Side-chain edits in a minibinder against a Halobaculum DUF6884 protein

The target was a DUF6884 domain-containing protein from Halobaculum: METFGLVQAGACPFRGRGKAVDRYATAFFTKKAELAELVSDEWVVLAEGQGVVDPDEEVEGVDREFTELEPAAQARWSMEAVADVASRVRKHEYERVVVFADRPMRDALKERGGLLSRMTAAGAETIEPLAGIGGQEQQERWLDEQLSIRRDAADPSAEDLDSGLDELSSG

The starting design was a helical minibinder of 85 residues: SPSFEEFDYELTEEDYDELKEVLQKLLDAFPDDEEVVELVDKISANEKVLKKVLAVARENPNASPEETEKLLKKVQKEYEEKYEQ

Here is the predicted structure of the unmutated complex.
């Protein structure tokens, strides 16, 4: 199943430019990005202030949380981000979108950007694996377990990938 | 309705919520029309166009979905002719 991953950026307090995957690399972000890489055909970073960025794209980083943006900026960001995601989903014919983001960003993408309606219109289902898993510590433990399972399953059997993704959607 | 250059103010949270509703109604009316979906994507990614779409929607509060599509296609086309040549 053609799968597109969306991964919320980590905060980056350091100055300088570098690839998004490196600049946003808190421990939590790294676990989400690693799982997205294992379960997705392609993935992008959801970066506050930058928008949707490719993991290899050069960025300066984000030193604030999404919730620290003014409400109008959150709305603008969400509308623009969902439009970019929808365009990519249609262009590459992804059948599934997997969202690794916290509740405030997921809510904004859905309520301000129209994420669910836009993905359905593009022929894709939306999965939010971290929804309903308590706080960040619990989500990190869950990610560690999923990474362990998939690293073992990524040894020569490709069929285990589809089974693992079903476990993400049942969460 | 104002030109693209006359929108010097920032859109508010409420303005974006209204825009989302306008565009969602169009998508709901034409769910399988790829031309409409592409139009909505182009509009959603462009704040100058969004400002004009908001003005047009407010001037036409009773427009049918078909009328709305025509109006928004015109807005997008005018933008492209002015700024993408």

The site ran along a target helix from Pro71 to Arg90 and across a neighbouring stretch from Ala108 to Arg118. It combined nonpolar side chains, such as Ala75 and Met79, with positively charged arginines. At the start, the binder's first helix lay against target Pro71, Met79 and Arg112, its second faced Arg90 and Arg118, and its third also reached Met79.

All structures and outcomes here were computed, and none was tested in the laboratory. Each variant was made from the best design so far, called the current lead, and compared with it.

1. The edit Glu21→Arg reversed a charge in the binder's first helix, where the glutamate had no lasting contact with the target. In terms of predicted binding, it was neither a gain nor a loss, and the starting design remained the current lead. The arginine found no stable partner either, which probably explains why the reversal mattered so little.

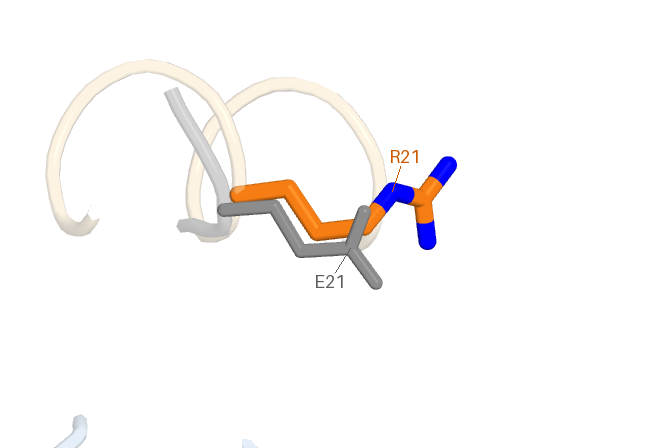
Glu21→Arg, with the old side chain in gray and the new one in orange; target residues, blue in close-ups, are too distant to appear here. Here and below, any dashes link polar atoms that lie close in one sampled model; the text counts only contacts that most of the models share.

2. Val40→Trp enlarged a residue in the binder's second helix that had only grazed target Arg118. The edit left a weaker predicted binder and was dropped. The variant could not be placed on the target with confidence, possibly because the bulky indole ring did not fit the space that valine occupied.

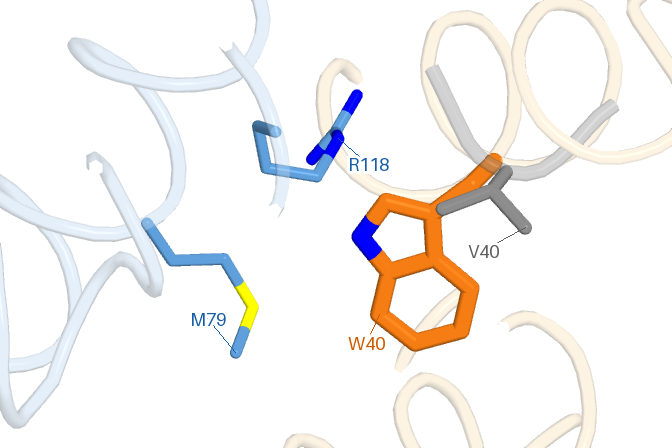
Val40→Trp, with the variant laid onto the earlier design's pose beside target Met79 and Arg118.

3. Glu13→Ala shortened a first-helix side chain that rested against target Pro71 and Arg112 and formed a salt bridge with the latter. Following the edit, predicted binding was enhanced, and the variant became the current lead. Ala13 kept the contact with Pro71, while binder Lys20 now settled against Arg112. Trimming the glutamate may have allowed a fit around that arginine worth more than the lost salt bridge.

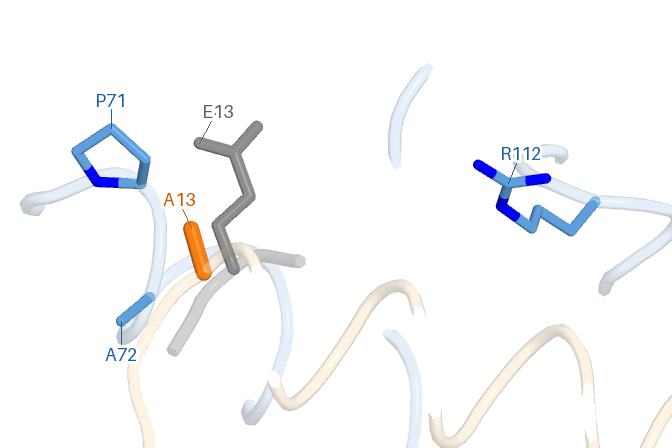
Glu13→Ala beside target Pro71, Ala72 and Arg112.

4. Ala13→Met put a long nonpolar side chain at the same position, where alanine touched target Pro71. For predicted binding this was a large step backward, so alanine stayed. No reliable binding arrangement emerged. Since alanine outperformed both glutamate and methionine, the spot seemed to favor small size, whatever the polarity of the alternative.

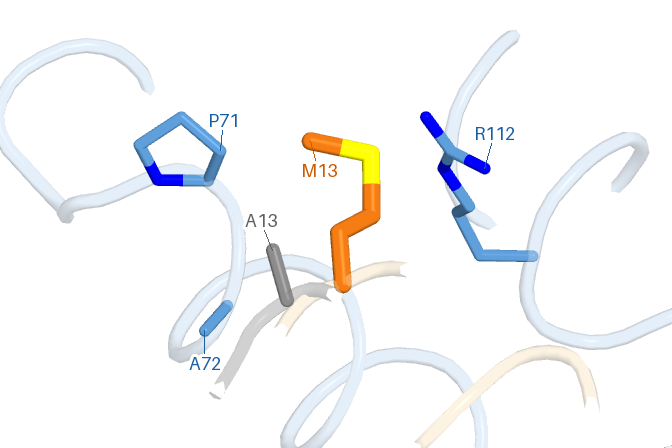
Ala13→Met beside target Pro71, Ala72 and Arg112.

5. Glu47→Gly removed a side chain in the binder's third helix that formed a salt bridge with target Arg76. The edit was predicted to leave a far weaker binder and was discarded. The variant's position on the target became uncertain. Glycine cannot pair with arginine and also tends to destabilize helices, so either effect could have contributed.

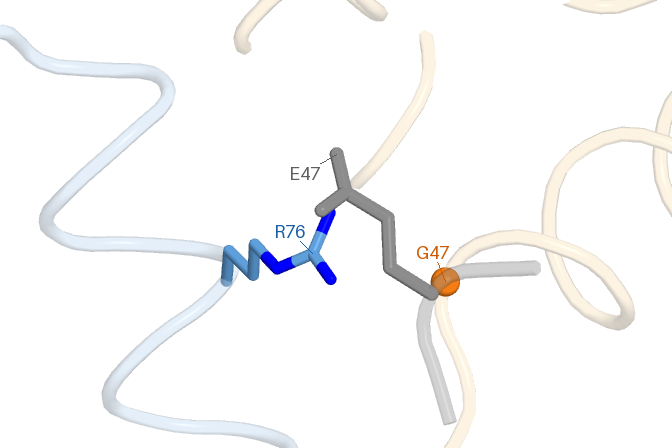
Glu47→Gly beside target Arg76.

6. Leu23→Gln placed a polar amide in the first helix, where leucine made only slight contact with target Met79. Following the edit, computed binding was greatly enhanced, and Gln23 joined Ala13 in the current lead. The glutamine touched Met79 just as lightly, so the contacts did not explain the gain.

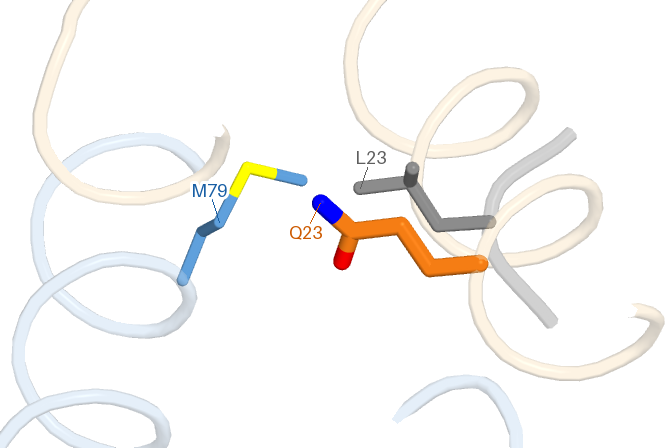
Leu23→Gln beside target Met79.

7. Ser44→Leu enlarged a second-helix residue that sat against target Met79. In terms of modelled binding, it fell far behind the current lead and was not kept. Leucine still met Met79, and binder Tyr16 gained contact with target Ala72. However, binder Leu50 lost Met79, binder Asp41 lost target Ala83, and binder Glu21 lost a salt bridge it had by then formed with target Arg112. The extra bulk probably wedged other parts of the interface apart.

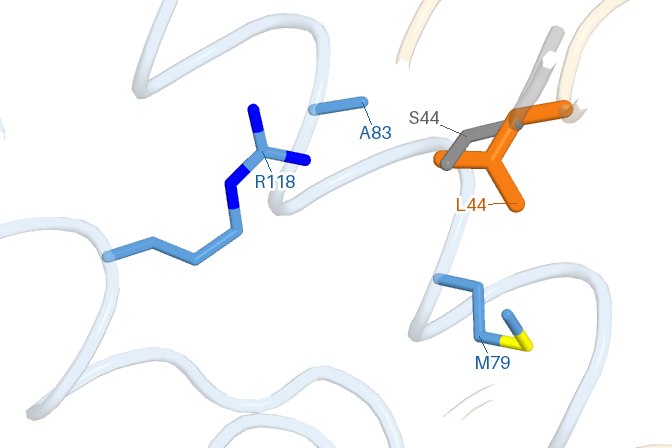
Ser44→Leu beside target Met79, Ala83 and Arg118.

8. Asp17→Lys reversed the charge of a first-helix residue that lay against target Arg112 in a salt bridge. The edit left a binder expected to be weaker, and aspartate was retained. Lys17 had no consistent partner, and binder Lys20 lost its contact with Arg112. Binder Glu21 now leaned on that arginine and binder Gln24 on target Gly113, but these contacts apparently could not repay the lost charge pairing.

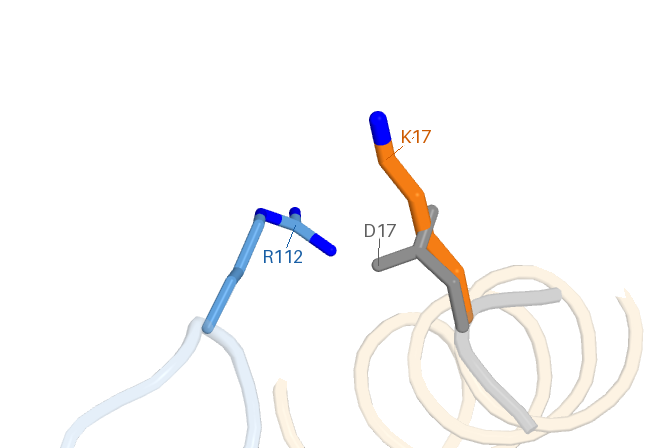
Asp17→Lys beside target Arg112.

9. Leu27→Arg introduced a positive charge further along the first helix, where leucine rested on target Arg118. Following the edit, predicted binding was sharply reduced, and the current lead stood. The variant had no dependable placement on the target. Leucine can lie along the hydrocarbon stem of an arginine, whereas a second arginine probably brought repulsion.

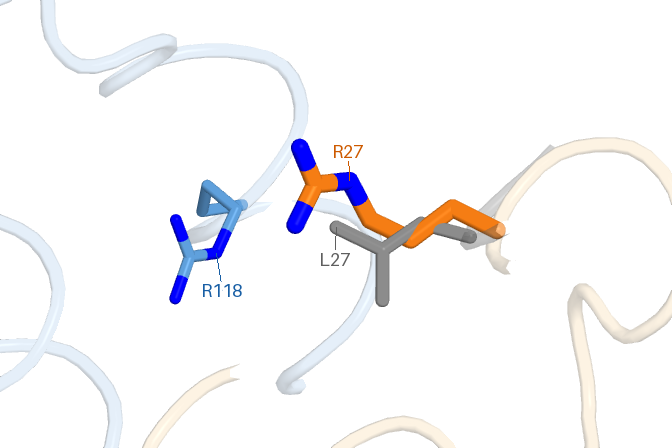
Leu27→Arg beside target Arg118.

10. Glu21→Met returned to binder position 21, whose glutamate formed a salt bridge with target Arg112 in the current lead. In terms of predicted binding, the edit was an improvement, and it was carried forward with Ala13 and Gln23. Methionine lay against Arg112, suggesting that a flexible nonpolar chain served better here than a charge pair. Arginine at this position, tried in the starting design, had made no such contact.

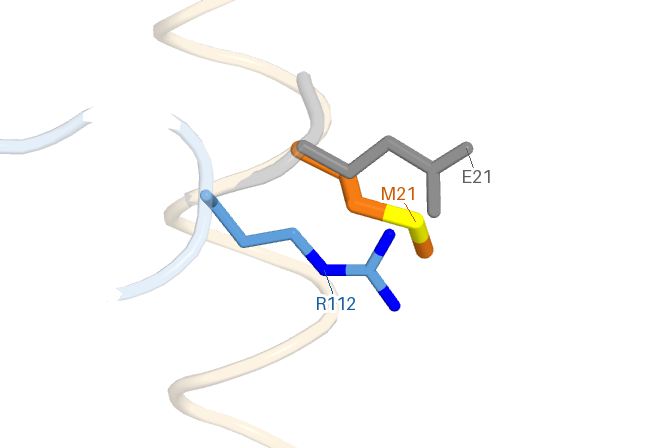
Glu21→Met beside target Arg112.

11. Leu11→Ser put a small polar residue in the loop before the binder's first helix, where leucine brushed target Ala72. The edit left a much weaker predicted binder and was set aside. Serine still brushed Ala72, but the binder shifted, bringing its Tyr16 against that alanine. Binder Lys20 lost its hydrogen bond to target Ser78, its contact with Met79 and its salt bridge with Glu111. Leu11 may therefore have helped to position the helix despite scarcely touching the target.

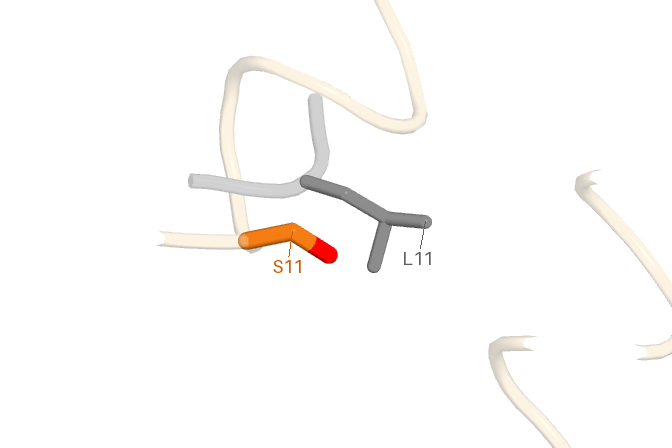
Leu11→Ser, with no target residue near enough to be drawn.

12. Leu19→Lys added a charge at a first-helix position that had only glancing contact with target Met79. Following the edit, modelled binding was greatly reduced, so leucine stayed. No well-defined complex was obtained. So slight a contact seemed unlikely to account for the loss; more plausibly, the leucine supported the binder's own hydrophobic core, where a charge would be costly.

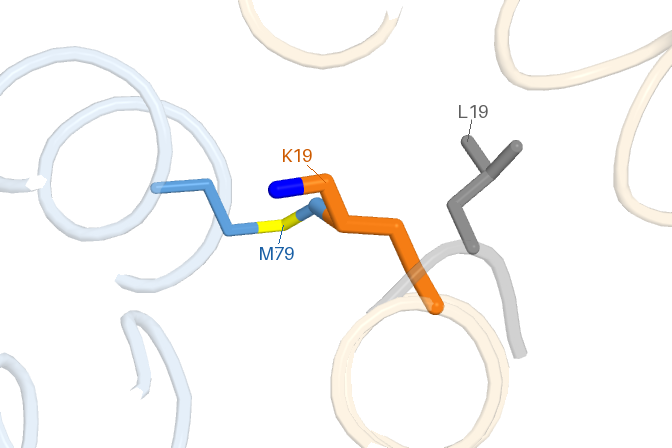
Leu19→Lys beside target Met79.

13. Lys20→Leu replaced a first-helix residue that lay against target Met79 and Arg112, donated a hydrogen bond to Ser78 and formed a salt bridge with Glu111. For predicted binding it was a large step backward, and lysine was kept. Leucine held only the Arg112 contact, while binder Met21 lost that arginine and binder Asp41 lost target Ala83. Lysine probably suited this spot because its nonpolar stem could pack while its charged tip reached polar partners.

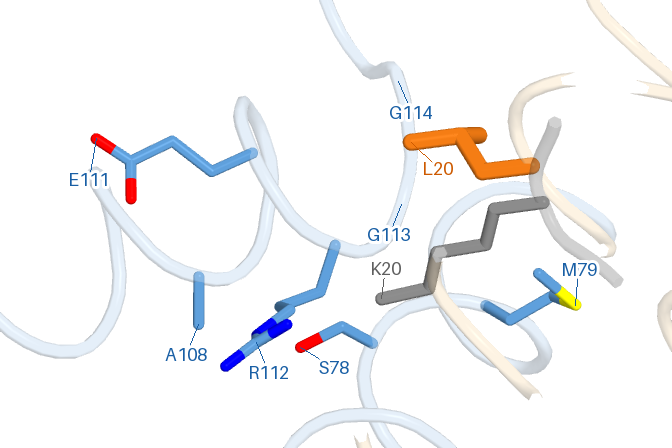
Lys20→Leu among target residues including Ser78, Met79, Glu111 and Arg112.

14. Ser44→Leu was tried again, now in a binder carrying Met21, with the serine still against target Met79. The edit left a weaker binder in the prediction and was dropped. Leucine touched Met79 and binder Tyr16 gained a hydrogen bond to target Arg76, but binder Leu50 again lost Met79. That recurring loss suggested that a large residue at position 44 crowded out Leu50.

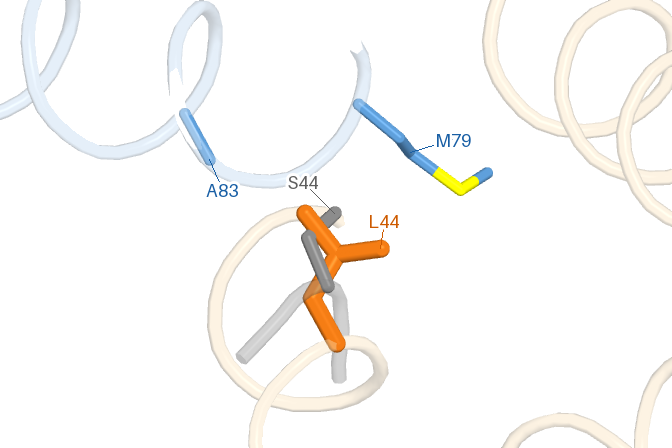
Ser44→Leu beside target Met79 and Ala83.

15. Tyr16→Asp exchanged a first-helix aromatic ring, which spread across target Ala75, Arg76 and Met79, for a short acidic side chain. Following the edit, predicted binding fell steeply, and the current lead was unchanged. The variant could not be positioned reliably. Although aspartate might in principle pair with Arg76, it probably could not replace the ring's broad nonpolar surface.

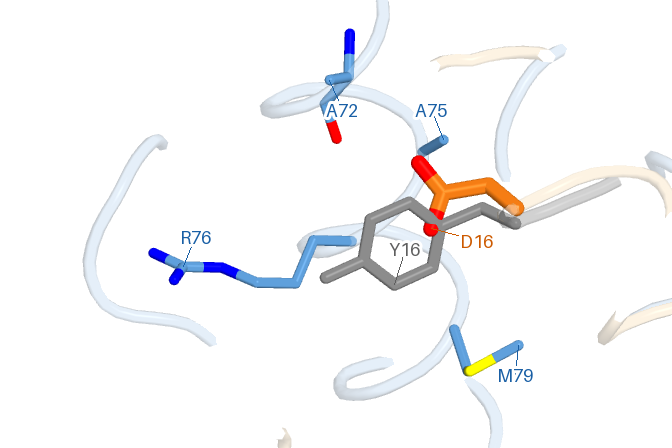
Tyr16→Asp, with the variant laid onto the earlier design's pose beside target Ala72, Ala75, Arg76 and Met79.

16. Leu27→Gln placed a neutral polar residue where the binder's leucine rested on target Arg118. In terms of computed binding, it was a major setback and was not carried forward. Glutamine only skimmed target Ser117 and Arg118. With both arginine and glutamine faring poorly here, lost nonpolar packing was a likelier common cause than charge repulsion.

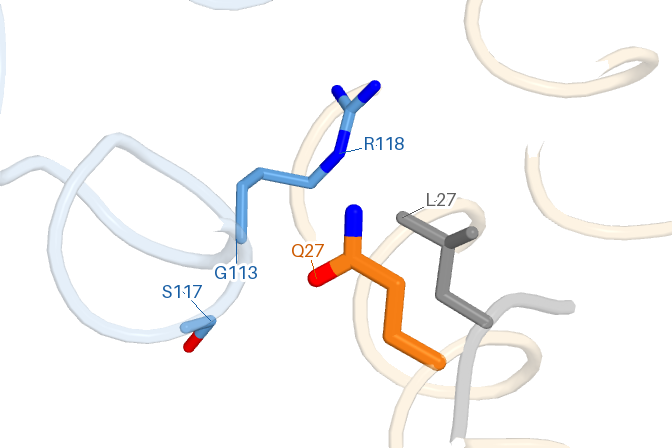
Leu27→Gln beside target Gly113, Ser117 and Arg118.

17. Leu11→Ile swapped the binder's loop leucine, in light contact with target Ala72, for its isomer. The edit left a weaker predicted binder, so leucine remained. Isoleucine made the same light contact, which offered no explanation. Taken with the serine variant, the result hinted that shape mattered here as well as hydrophobicity.

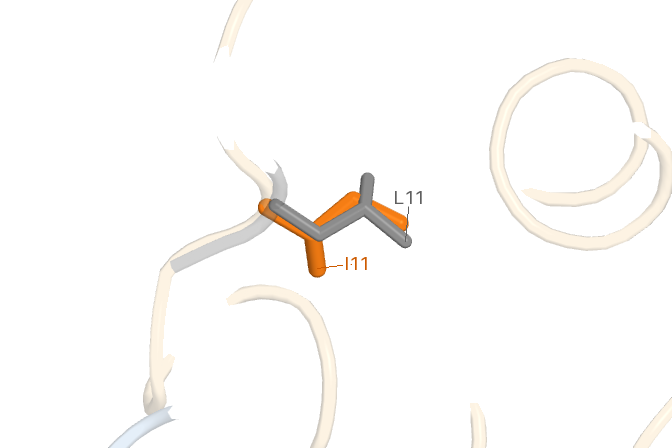
Leu11→Ile, with no target residue near enough to be drawn.

The best design overall carried Glu13→Ala, Leu23→Gln and Glu21→Met, and it was predicted to bind far better than the start, with a confidently modelled interface.

Its sequence was: SPSFEEFDYELTAEDYDELKMVQQKLLDAFPDDEEVVELVDKISANEKVLKKVLAVARENPNASPEETEKLLKKVQKEYEEKYEQ

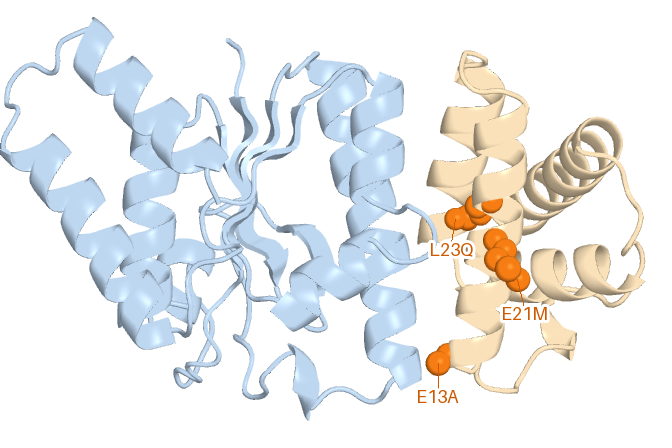
The whole final complex, with the target in pale blue, the binder in pale orange and the side chains that differ from the start as orange spheres.

The predictions favored a binder that covered the target's nonpolar patch without crowding it. Binder Tyr16 supplied a broad ring over target Ala75, Arg76 and Met79, while a small Ser44 appeared to leave room for binder Leu50 to reach Met79. Small size was also preferred at binder position 13, against target Pro71, and nonpolar leucine at position 27, against target Arg118.

Around that patch, they favored well-placed charges: binder Asp17 for target Arg112, Glu47 for target Arg76, and Lys20 for target Glu111 and Ser78. Not every salt bridge was worth keeping, since alanine and methionine outperformed glutamate at binder positions 13 and 21, respectively. Binder Asp41 also paired with target Arg90 and Arg118, Val37 touched target Arg90, and Gln24 hydrogen-bonded to target Ser117, although no variant tested those positions.

Lightly touching positions mattered too, with glutamine favored at binder position 23 and leucine at 11 and 19. The changes to avoid, by these predictions, were added bulk at binder positions 13, 40 and 44, a positive charge at 17 or 19, a polar residue at 27, glycine at 47, and the loss of either the Tyr16 ring or the charged tip of Lys20.